# Shaping a minibinder for an Arthrobacter DUF7793 protein

The starting design was a helical minibinder of 64 residues, and it had no reliably predicted way of sitting on its target, a DUF7793 domain-containing protein from Arthrobacter. All structures and outcomes described here were computed rather than measured.

Target sequence: MVDSAVPIPDETATAADDCVSEPRESHAEVYQDDGHVTIVLPAGEVITGGIAAQAAKEFEGLAGTGFSPLLLELTGVESLTRTARKIFGAARNASAVAVVGSSQVDRVIANFLLGGDLPPCPTRYFSSKSDALNWLRGKAR

Starting binder: SEKELIKFLKKAITKKDKKKNAELIIEKLKGFKKDIKVFENIIENEDDEDKKDFLKSVLKVLLQ

Folding the sequences together gives this model.
């Protein structure tokens, strides 16, 4: 009795493709803001290569063939793997990257990220989202 | 003493929780240049490259 074999009209229960816990996979939120793309990494989670790849793919889709400033919010994440760091460092469509956290531990995780290979663009850590946005506006010109 | 510091640091770096490890180390070492050098030596002797990279990131906070 497989759910896809049970032809349930799931349009009203789309979140329940049933059967399963798969929809609970962690992922980054990636969206176009005014003048930059924002990536919000999932708080409380280890940022794996899979999460980083998903975020990088969505960023690339939003930046298109050009360059976009990037706001990367890592506040509250548990840690970042070396694979995730490598994937973020391979990004090529960022004109500037502002990394945002709120605590000294968030700064440690940001230092880990920034200690790998970096995109060929200005990259800087901020403890305030508004400072990060101001800096991005200055670099995105 | 340096002996007790090394014991503390080795205990802190073996904990699973990377965030707690970082917090304990930063709290213990901030402002103490000699103690930070002991930490640097422990980092250089660490065999686990993932742990080593993370501890270097902690060190950067201490050196700022």

Each variant was made from the best design up to that point, called the baseline, and compared with it. Substitutions always refer to the binder.

## 1. Glu23Asp and Phe54Leu

The Glu23Asp and Phe54Leu variant, modelled against the target, lost affinity. One substitution shortened an acidic side chain in helix 2, and the other replaced an aromatic ring in helix 4 with a smaller, branched group. Neither design could be placed on the target with confidence, so contacts could not explain the loss or assign it to either change.

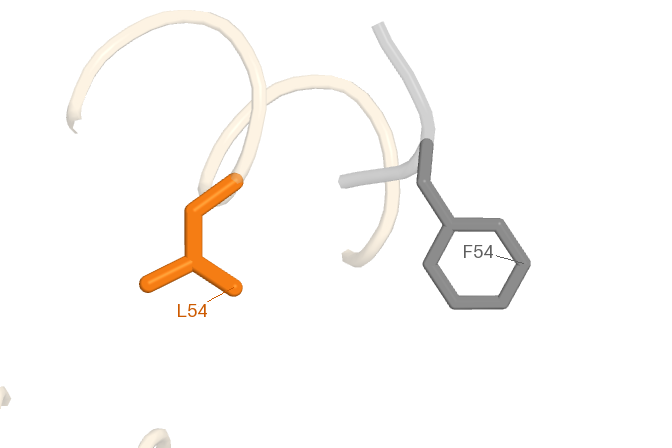
Phe54Leu, with the old binder laid onto the new pose and no target residue near enough to draw; close-ups show the old side chain in gray, the new one in orange and target residues in blue. Dashes in these pictures mark polar contacts in a single prediction; the text follows the consensus of the predictions, so the two can differ.

## 2. Ile26Thr

Ile26Thr seemed to hurt predicted binding. Threonine kept isoleucine's branched shape at this helix 2 position, but was smaller and brought a polar hydroxyl. The binder's placement remained uncertain, leaving no particular contact to blame.

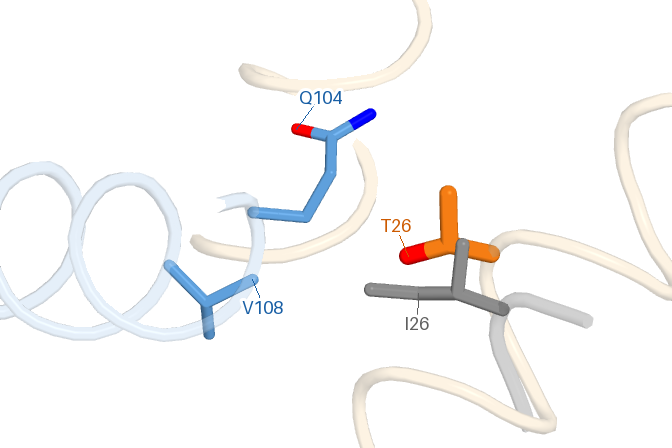
Ile26Thr, with target residues Gln104 and Val108.

## 3. Ile26Ser

What Ile26Ser did to computed binding, relative to the baseline, was reduce it. Serine removed still more of the hydrophobic side chain. Lost nonpolar bulk may have mattered, although there was again no dependable interface to inspect.

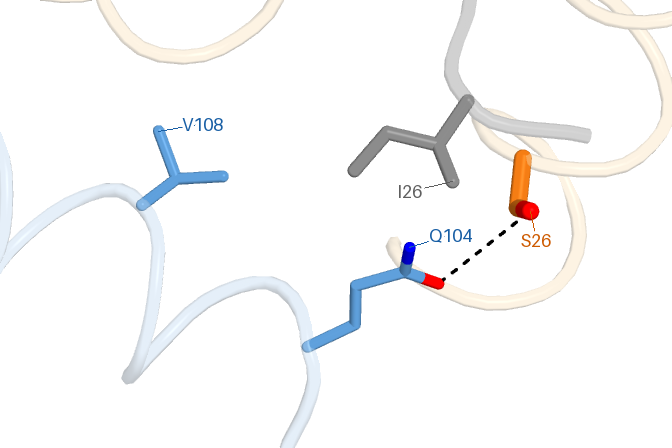
Ile26Ser beside the target's Gln104 and Val108.

## 4. Ile26Val

Ile26Val led to a predicted affinity loss. Valine is nonpolar and just one carbon smaller than isoleucine, so added polarity could not account for all three results here. Perhaps the binder needed the larger side chain for its own packing, but its position on the target was still unresolved. The starting design remained the baseline.

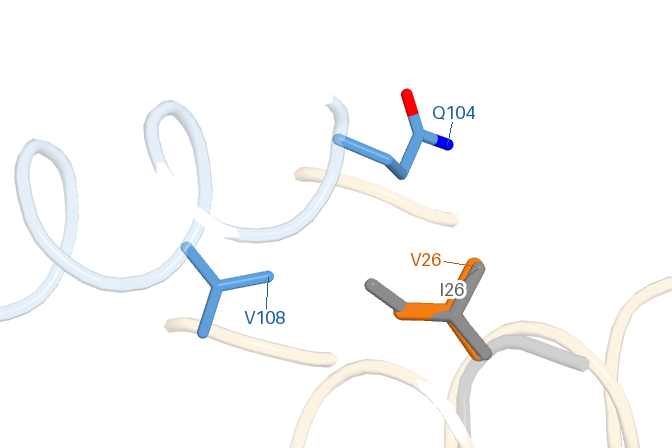
Ile26Val with target Gln104 and Val108, the old binder laid onto the new pose.

## 5. Ser57Ala

Modelled against the target, Ser57Ala gave a large gain in affinity. The binder now took up a well-defined position. Ala57, in helix 4, nestled against Val108, Asn111 and Phe112 on a target helix, and its backbone formed a hydrogen bond with Asn111.

Alanine favors helices more than serine does, and it has no hydroxyl to strip of water on meeting a largely nonpolar surface. Either property could have helped. This variant became the baseline.

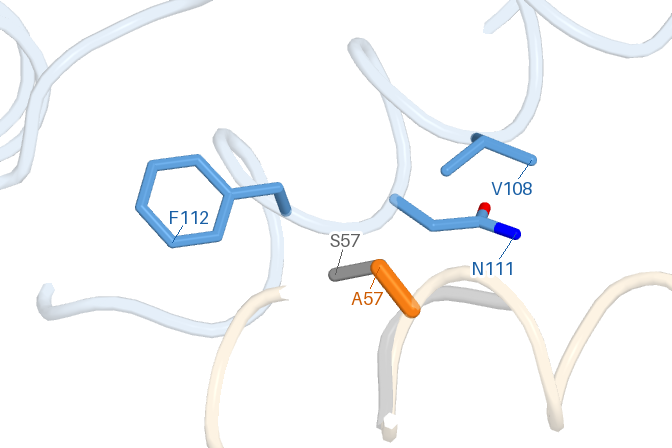
Ser57Ala among target residues Val108, Asn111 and Phe112.

## 6. Ala57Leu

Ala57Leu appeared to hurt predicted binding badly. Where alanine had fitted against the target's Val108, Asn111 and Phe112, leucine left the binder without a trustworthy placement. Since leucine is also nonpolar and comfortable in helices, size was the likely problem.

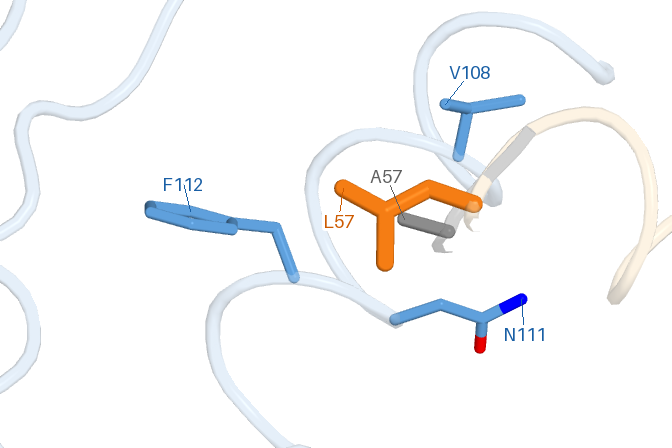
Ala57Leu, with the target's Val108, Asn111 and Phe112.

## 7. Asp53Leu

The effect of Asp53Leu, relative to the baseline, was to reduce computed binding. Asp53, a turn away from Ala57 in helix 4, had formed salt bridges with the target's Arg82 and Arg85 while resting against its Phe112. Leucine kept the contact with the ring but could not pair with the arginines. Extra hydrophobic surface apparently did not make up for the missing charge.

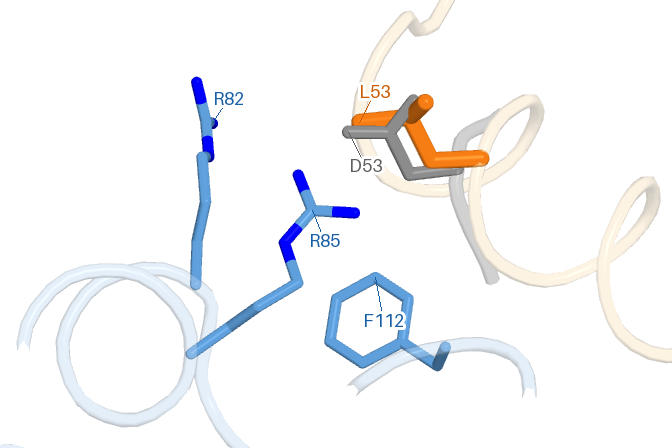
Asp53Leu near target residues Arg82, Arg85 and Phe112.

## 8. Ala57Asp

Ala57Asp brought a large predicted loss of affinity. Alanine's fit against target Val108, Asn111 and Phe112 gave way to an uncertain binding arrangement. Aspartate is larger than alanine, less suited to helices and costly to bury. Together with serine and leucine, it suggested that this position needed to be both small and nonpolar.

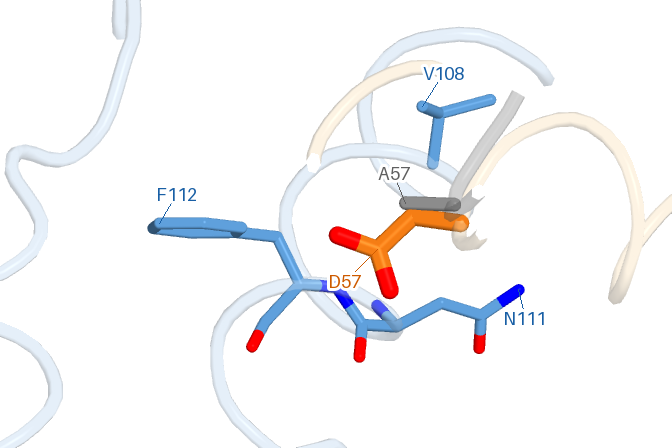
Ala57Asp, shown with target Val108, Asn111 and Phe112.

## 9. Val58Phe

Assessed against the target, Val58Phe showed a steep drop in predicted affinity. Val58, in helix 4, had leaned on the target's Val108, and with phenylalanine there the binder no longer docked convincingly. The ring may have been too bulky for the close approach of the two helices.

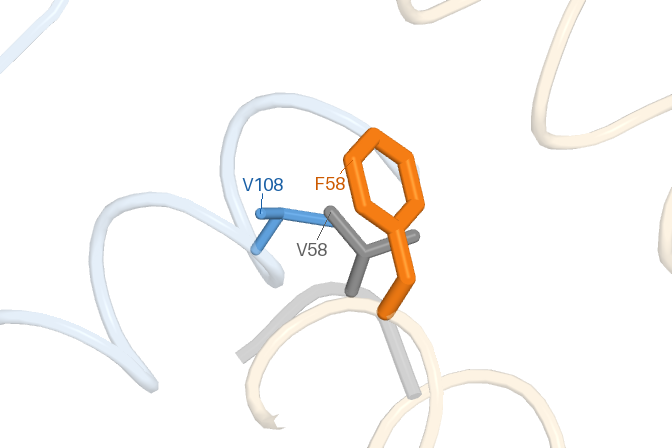
Val58Phe and target Val108, with the variant laid onto the earlier design's pose.

## 10. Asp53Glu

Asp53Glu looked harmful to modelled binding. Glutamate preserved the negative charge and the salt bridge to the target's Arg85, but lost the bridge to Arg82 and the packing against Phe112. Charge alone therefore seemed insufficient, and aspartate's shorter reach probably suited this spot better. Asp53 stayed.

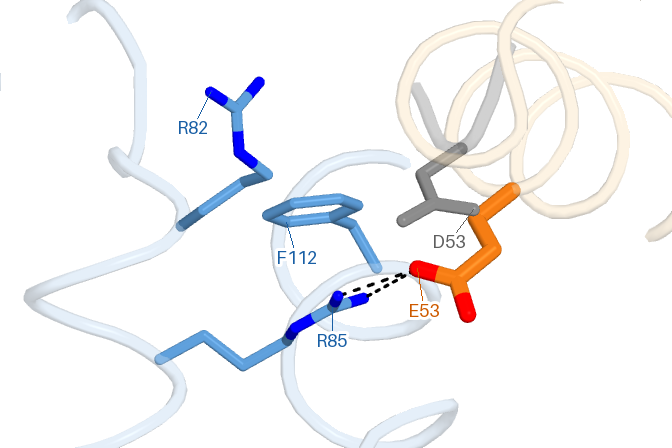
Asp53Glu beside the target's Arg82, Arg85 and Phe112.

## 11. Lys19Arg

What Lys19Arg did to predicted binding was improve it greatly. Lys19, in helix 2, had donated a hydrogen bond to the backbone of target Gly76 and lain against Glu78 and Val105. Arginine packed against all of these residues, moved the hydrogen bond to the backbone of Val77, and added a salt bridge with the target's Asp106.

Both side chains are positive, but arginine's flat guanidinium group can donate hydrogen bonds in several directions. That plausibly let it engage the target's loop and helix together. Arg19 joined Ala57 in the baseline.

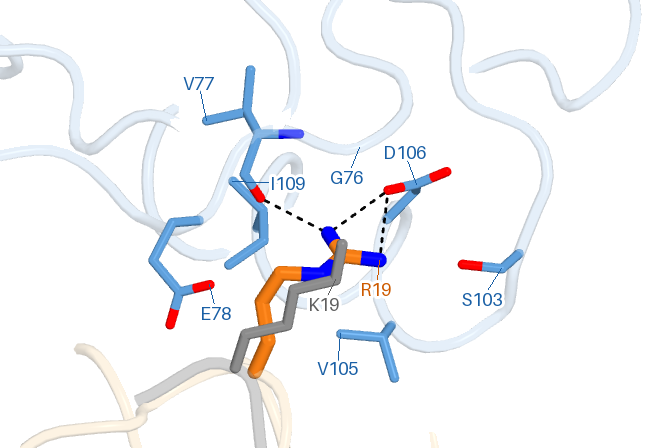
Lys19Arg among target residues including Gly76, Val77, Glu78, Val105 and Asp106.

## 12. Lys18Glu

Lys18Glu produced a predicted affinity loss. Lys18, in a binder loop, had only grazed the target's Glu78, Ser79 and Phe112. Glutamate gained a hydrogen bond to Ser79, and binder Arg19 gained one to target Ser103, but binder Phe54 lost its packing against Phe112.

The new hydrogen bonds may have been worth less than that aromatic contact. Placing a negative charge near Glu78 could also have been costly.

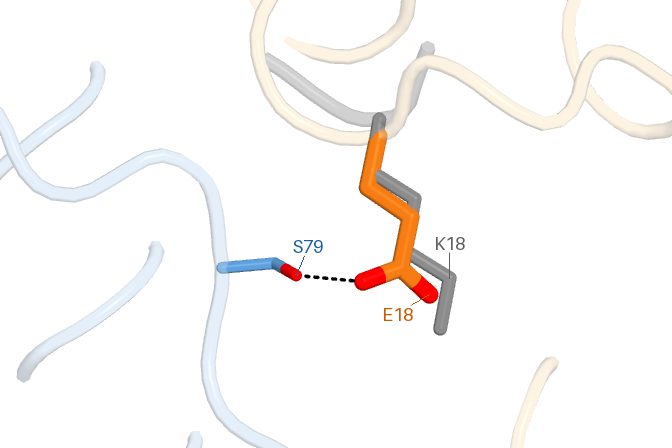
Lys18Glu and target Ser79, with the old binder laid onto the new pose.

## 13. Asp17Pro and Glu23Gln

The Asp17Pro and Glu23Gln variant, modelled against the target, gained affinity. In the binder loop, Asp17 had held a negative charge close to the target's Glu78, whereas the uncharged proline just brushed Ser79. In helix 2, Gln23 settled against target Val105, which Glu23 had hardly reached.

Nearby, binder Lys18 now packed against target Val46, while Arg19 added packing with Val77 and a backbone-to-backbone hydrogen bond with Glu78. Reduced repulsion, a stiffer loop and closer helix packing were all possible causes, but neither substitution was tested alone. Both were carried forward.

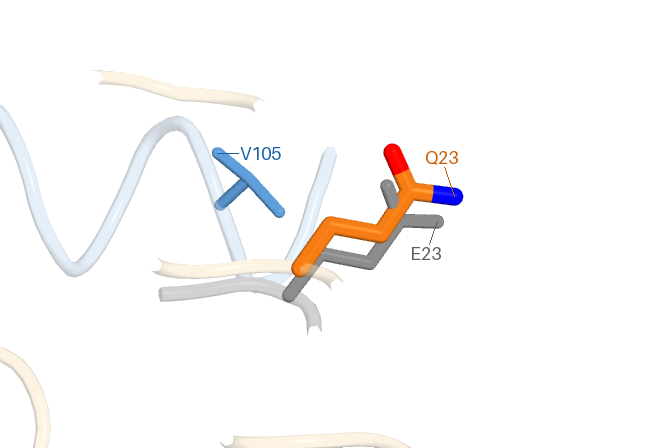
Glu23Gln next to the target's Val105.

## 14. Gln64Arg

Gln64Arg seemed about neutral for predicted binding. Gln64, at the binder's C-terminus, had made only glancing contact with the target's Arg107. Arginine packed against that residue but also brought positive charges together. The effects may have cancelled, or this chain end may have mattered little. The baseline kept Gln64.

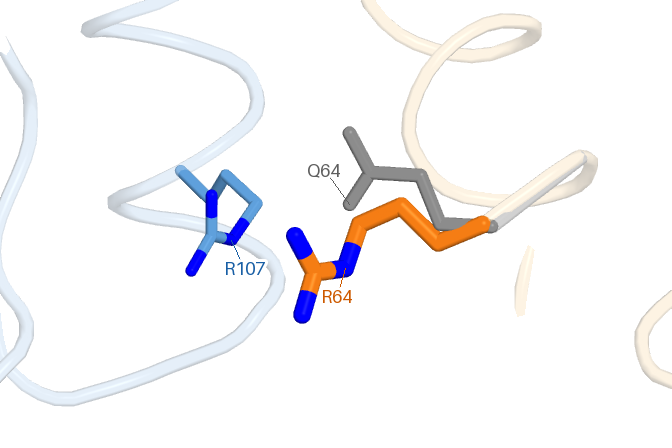
Gln64Arg alongside target Arg107.

## 15. Lys18Ser and Ile26Leu

Relative to the baseline, Lys18Ser with Ile26Leu reduced computed binding. The short serine gave up lysine's packing against target Val46 and only skimmed Glu78. Leu26 rested against target Gln104, where isoleucine had made marginal contact with Gln104 and Val108.

Elsewhere, binder Pro17 reached target Phe112 and Arg19 gained a backbone hydrogen bond to Glu78, but binder Arg19 and Phe54 both lost contact with target Ile109. The forfeited nonpolar packing may have outweighed the gains, though the two substitutions could not be judged separately.

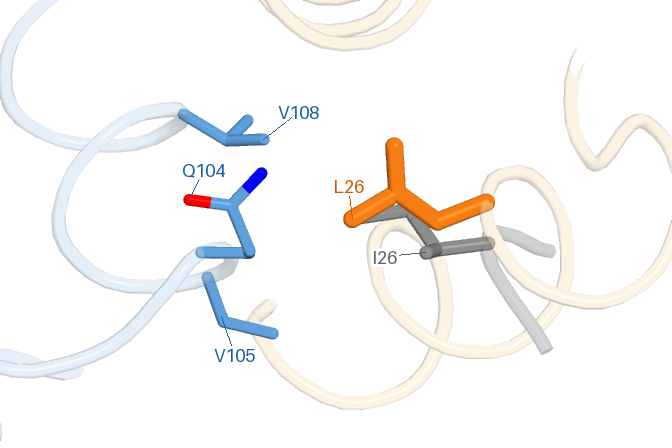
Ile26Leu with target residues Gln104, Val105 and Val108.

## 16. Phe54Tyr and Ala57Asp

Phe54Tyr with Ala57Asp led to a large predicted affinity loss. Phe54 had covered the target's hydrophobic Val108, Ile109 and Phe112, whereas tyrosine made no consistent contact with the target. Asp57 kept the backbone hydrogen bond to Asn111 and the packing with Asn111 and Phe112, but lost Val108.

Contacts also shifted farther away: binder Ala22 gained target Val105, Lys18 lost Val46, and Arg19 exchanged some of its interactions. Polar groups probably suited the hydrophobic patch poorly. However, Ala57Asp alone had been very damaging in an earlier baseline, so tyrosine's share remained unknown.

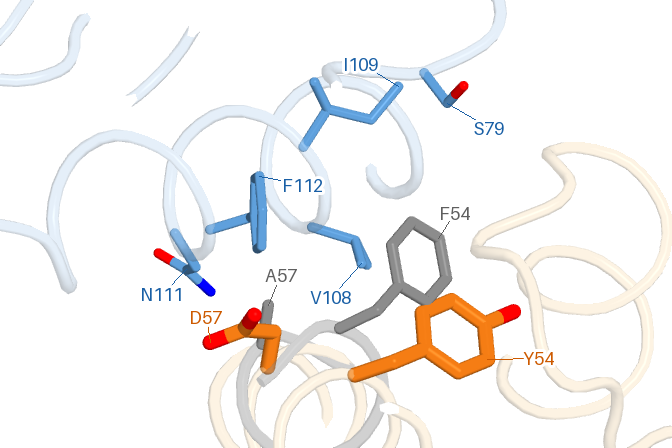
Phe54Tyr and Ala57Asp with target Ser79, Val108, Ile109, Asn111 and Phe112.

## 17. Asp50Tyr and Ala57Leu

Modelled against the target, Asp50Tyr with Ala57Leu showed a large loss in affinity. Asp50, in helix 4, had formed a salt bridge with the target's Arg82. Tyrosine traded it for hydrogen bonds to the backbone of Leu80 and Arg82, and lay against Arg82, Arg85 and Phe112. Leu57 still touched target Asn111 and Phe112, but lost Val108 and the hydrogen bond to Asn111.

Among other shifts, binder Asp48 picked up a salt bridge with Arg82, while binder Lys18, Arg19 and Ala22 lost their packing against target Val46, Ile109 and Val108, respectively. Leucine may have wedged the surfaces apart, consistent with its earlier result, but tyrosine's own effect was not isolated. Neither substitution was kept.

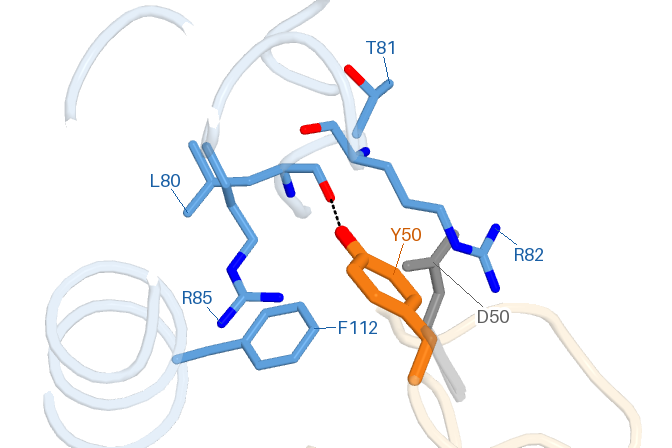
Asp50Tyr with target residues Leu80, Thr81, Arg82, Arg85 and Phe112.

## The resulting design

The best design overall was variant 13, which carried Asp17Pro, Lys19Arg, Glu23Gln and Ser57Ala. Its predicted binding was far better than that of the start, and its interface was modelled with confidence.

Final binder: SEKELIKFLKKAITKKPKRKNAQLIIEKLKGFKKDIKVFENIIENEDDEDKKDFLKAVLKVLLQ

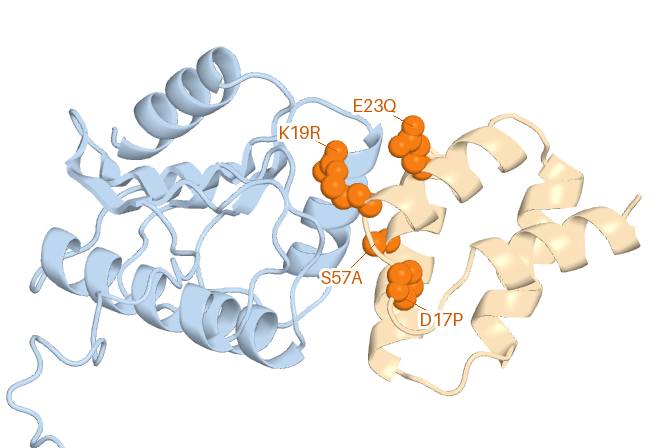
The whole final complex, with the target in pale blue, the binder in pale orange and side chains that differ from the start as orange spheres.

## What this target wants from a binder

The predictions favored a close fit between binder helix 4 and the target's Val108, Ile109, Asn111 and Phe112. Position 57 did best with a small, nonpolar alanine, far ahead of serine, leucine or aspartate. Around it, binder Phe54 supplied an aromatic face and Val58 a compact hydrophobic one. Binder Lys60 and Val61 extended the contact along the target helix, though neither was varied.

On either side of that patch, the predictions favored complementary charges of the right shape. Arginine at binder position 19 linked target Asp106 to the loop from Gly76 to Glu78, with binder Lys18, Ala22 and Gln23 packing nearby. Binder Asp50 and Asp53 paired with target Arg82 and Arg85, and position 53 preferred aspartate even to glutamate. Uncharged residues at 17 and 23 were favored as a pair, and no variant at position 26 improved on isoleucine.

The predictions argued against extra bulk at 57 or 58, polarity at 57, removing the charge at 53, and probably acidic residues near the target's Glu78. Variants that gained hydrogen bonds while giving up packing on the central hydrophobic patch consistently fared worse.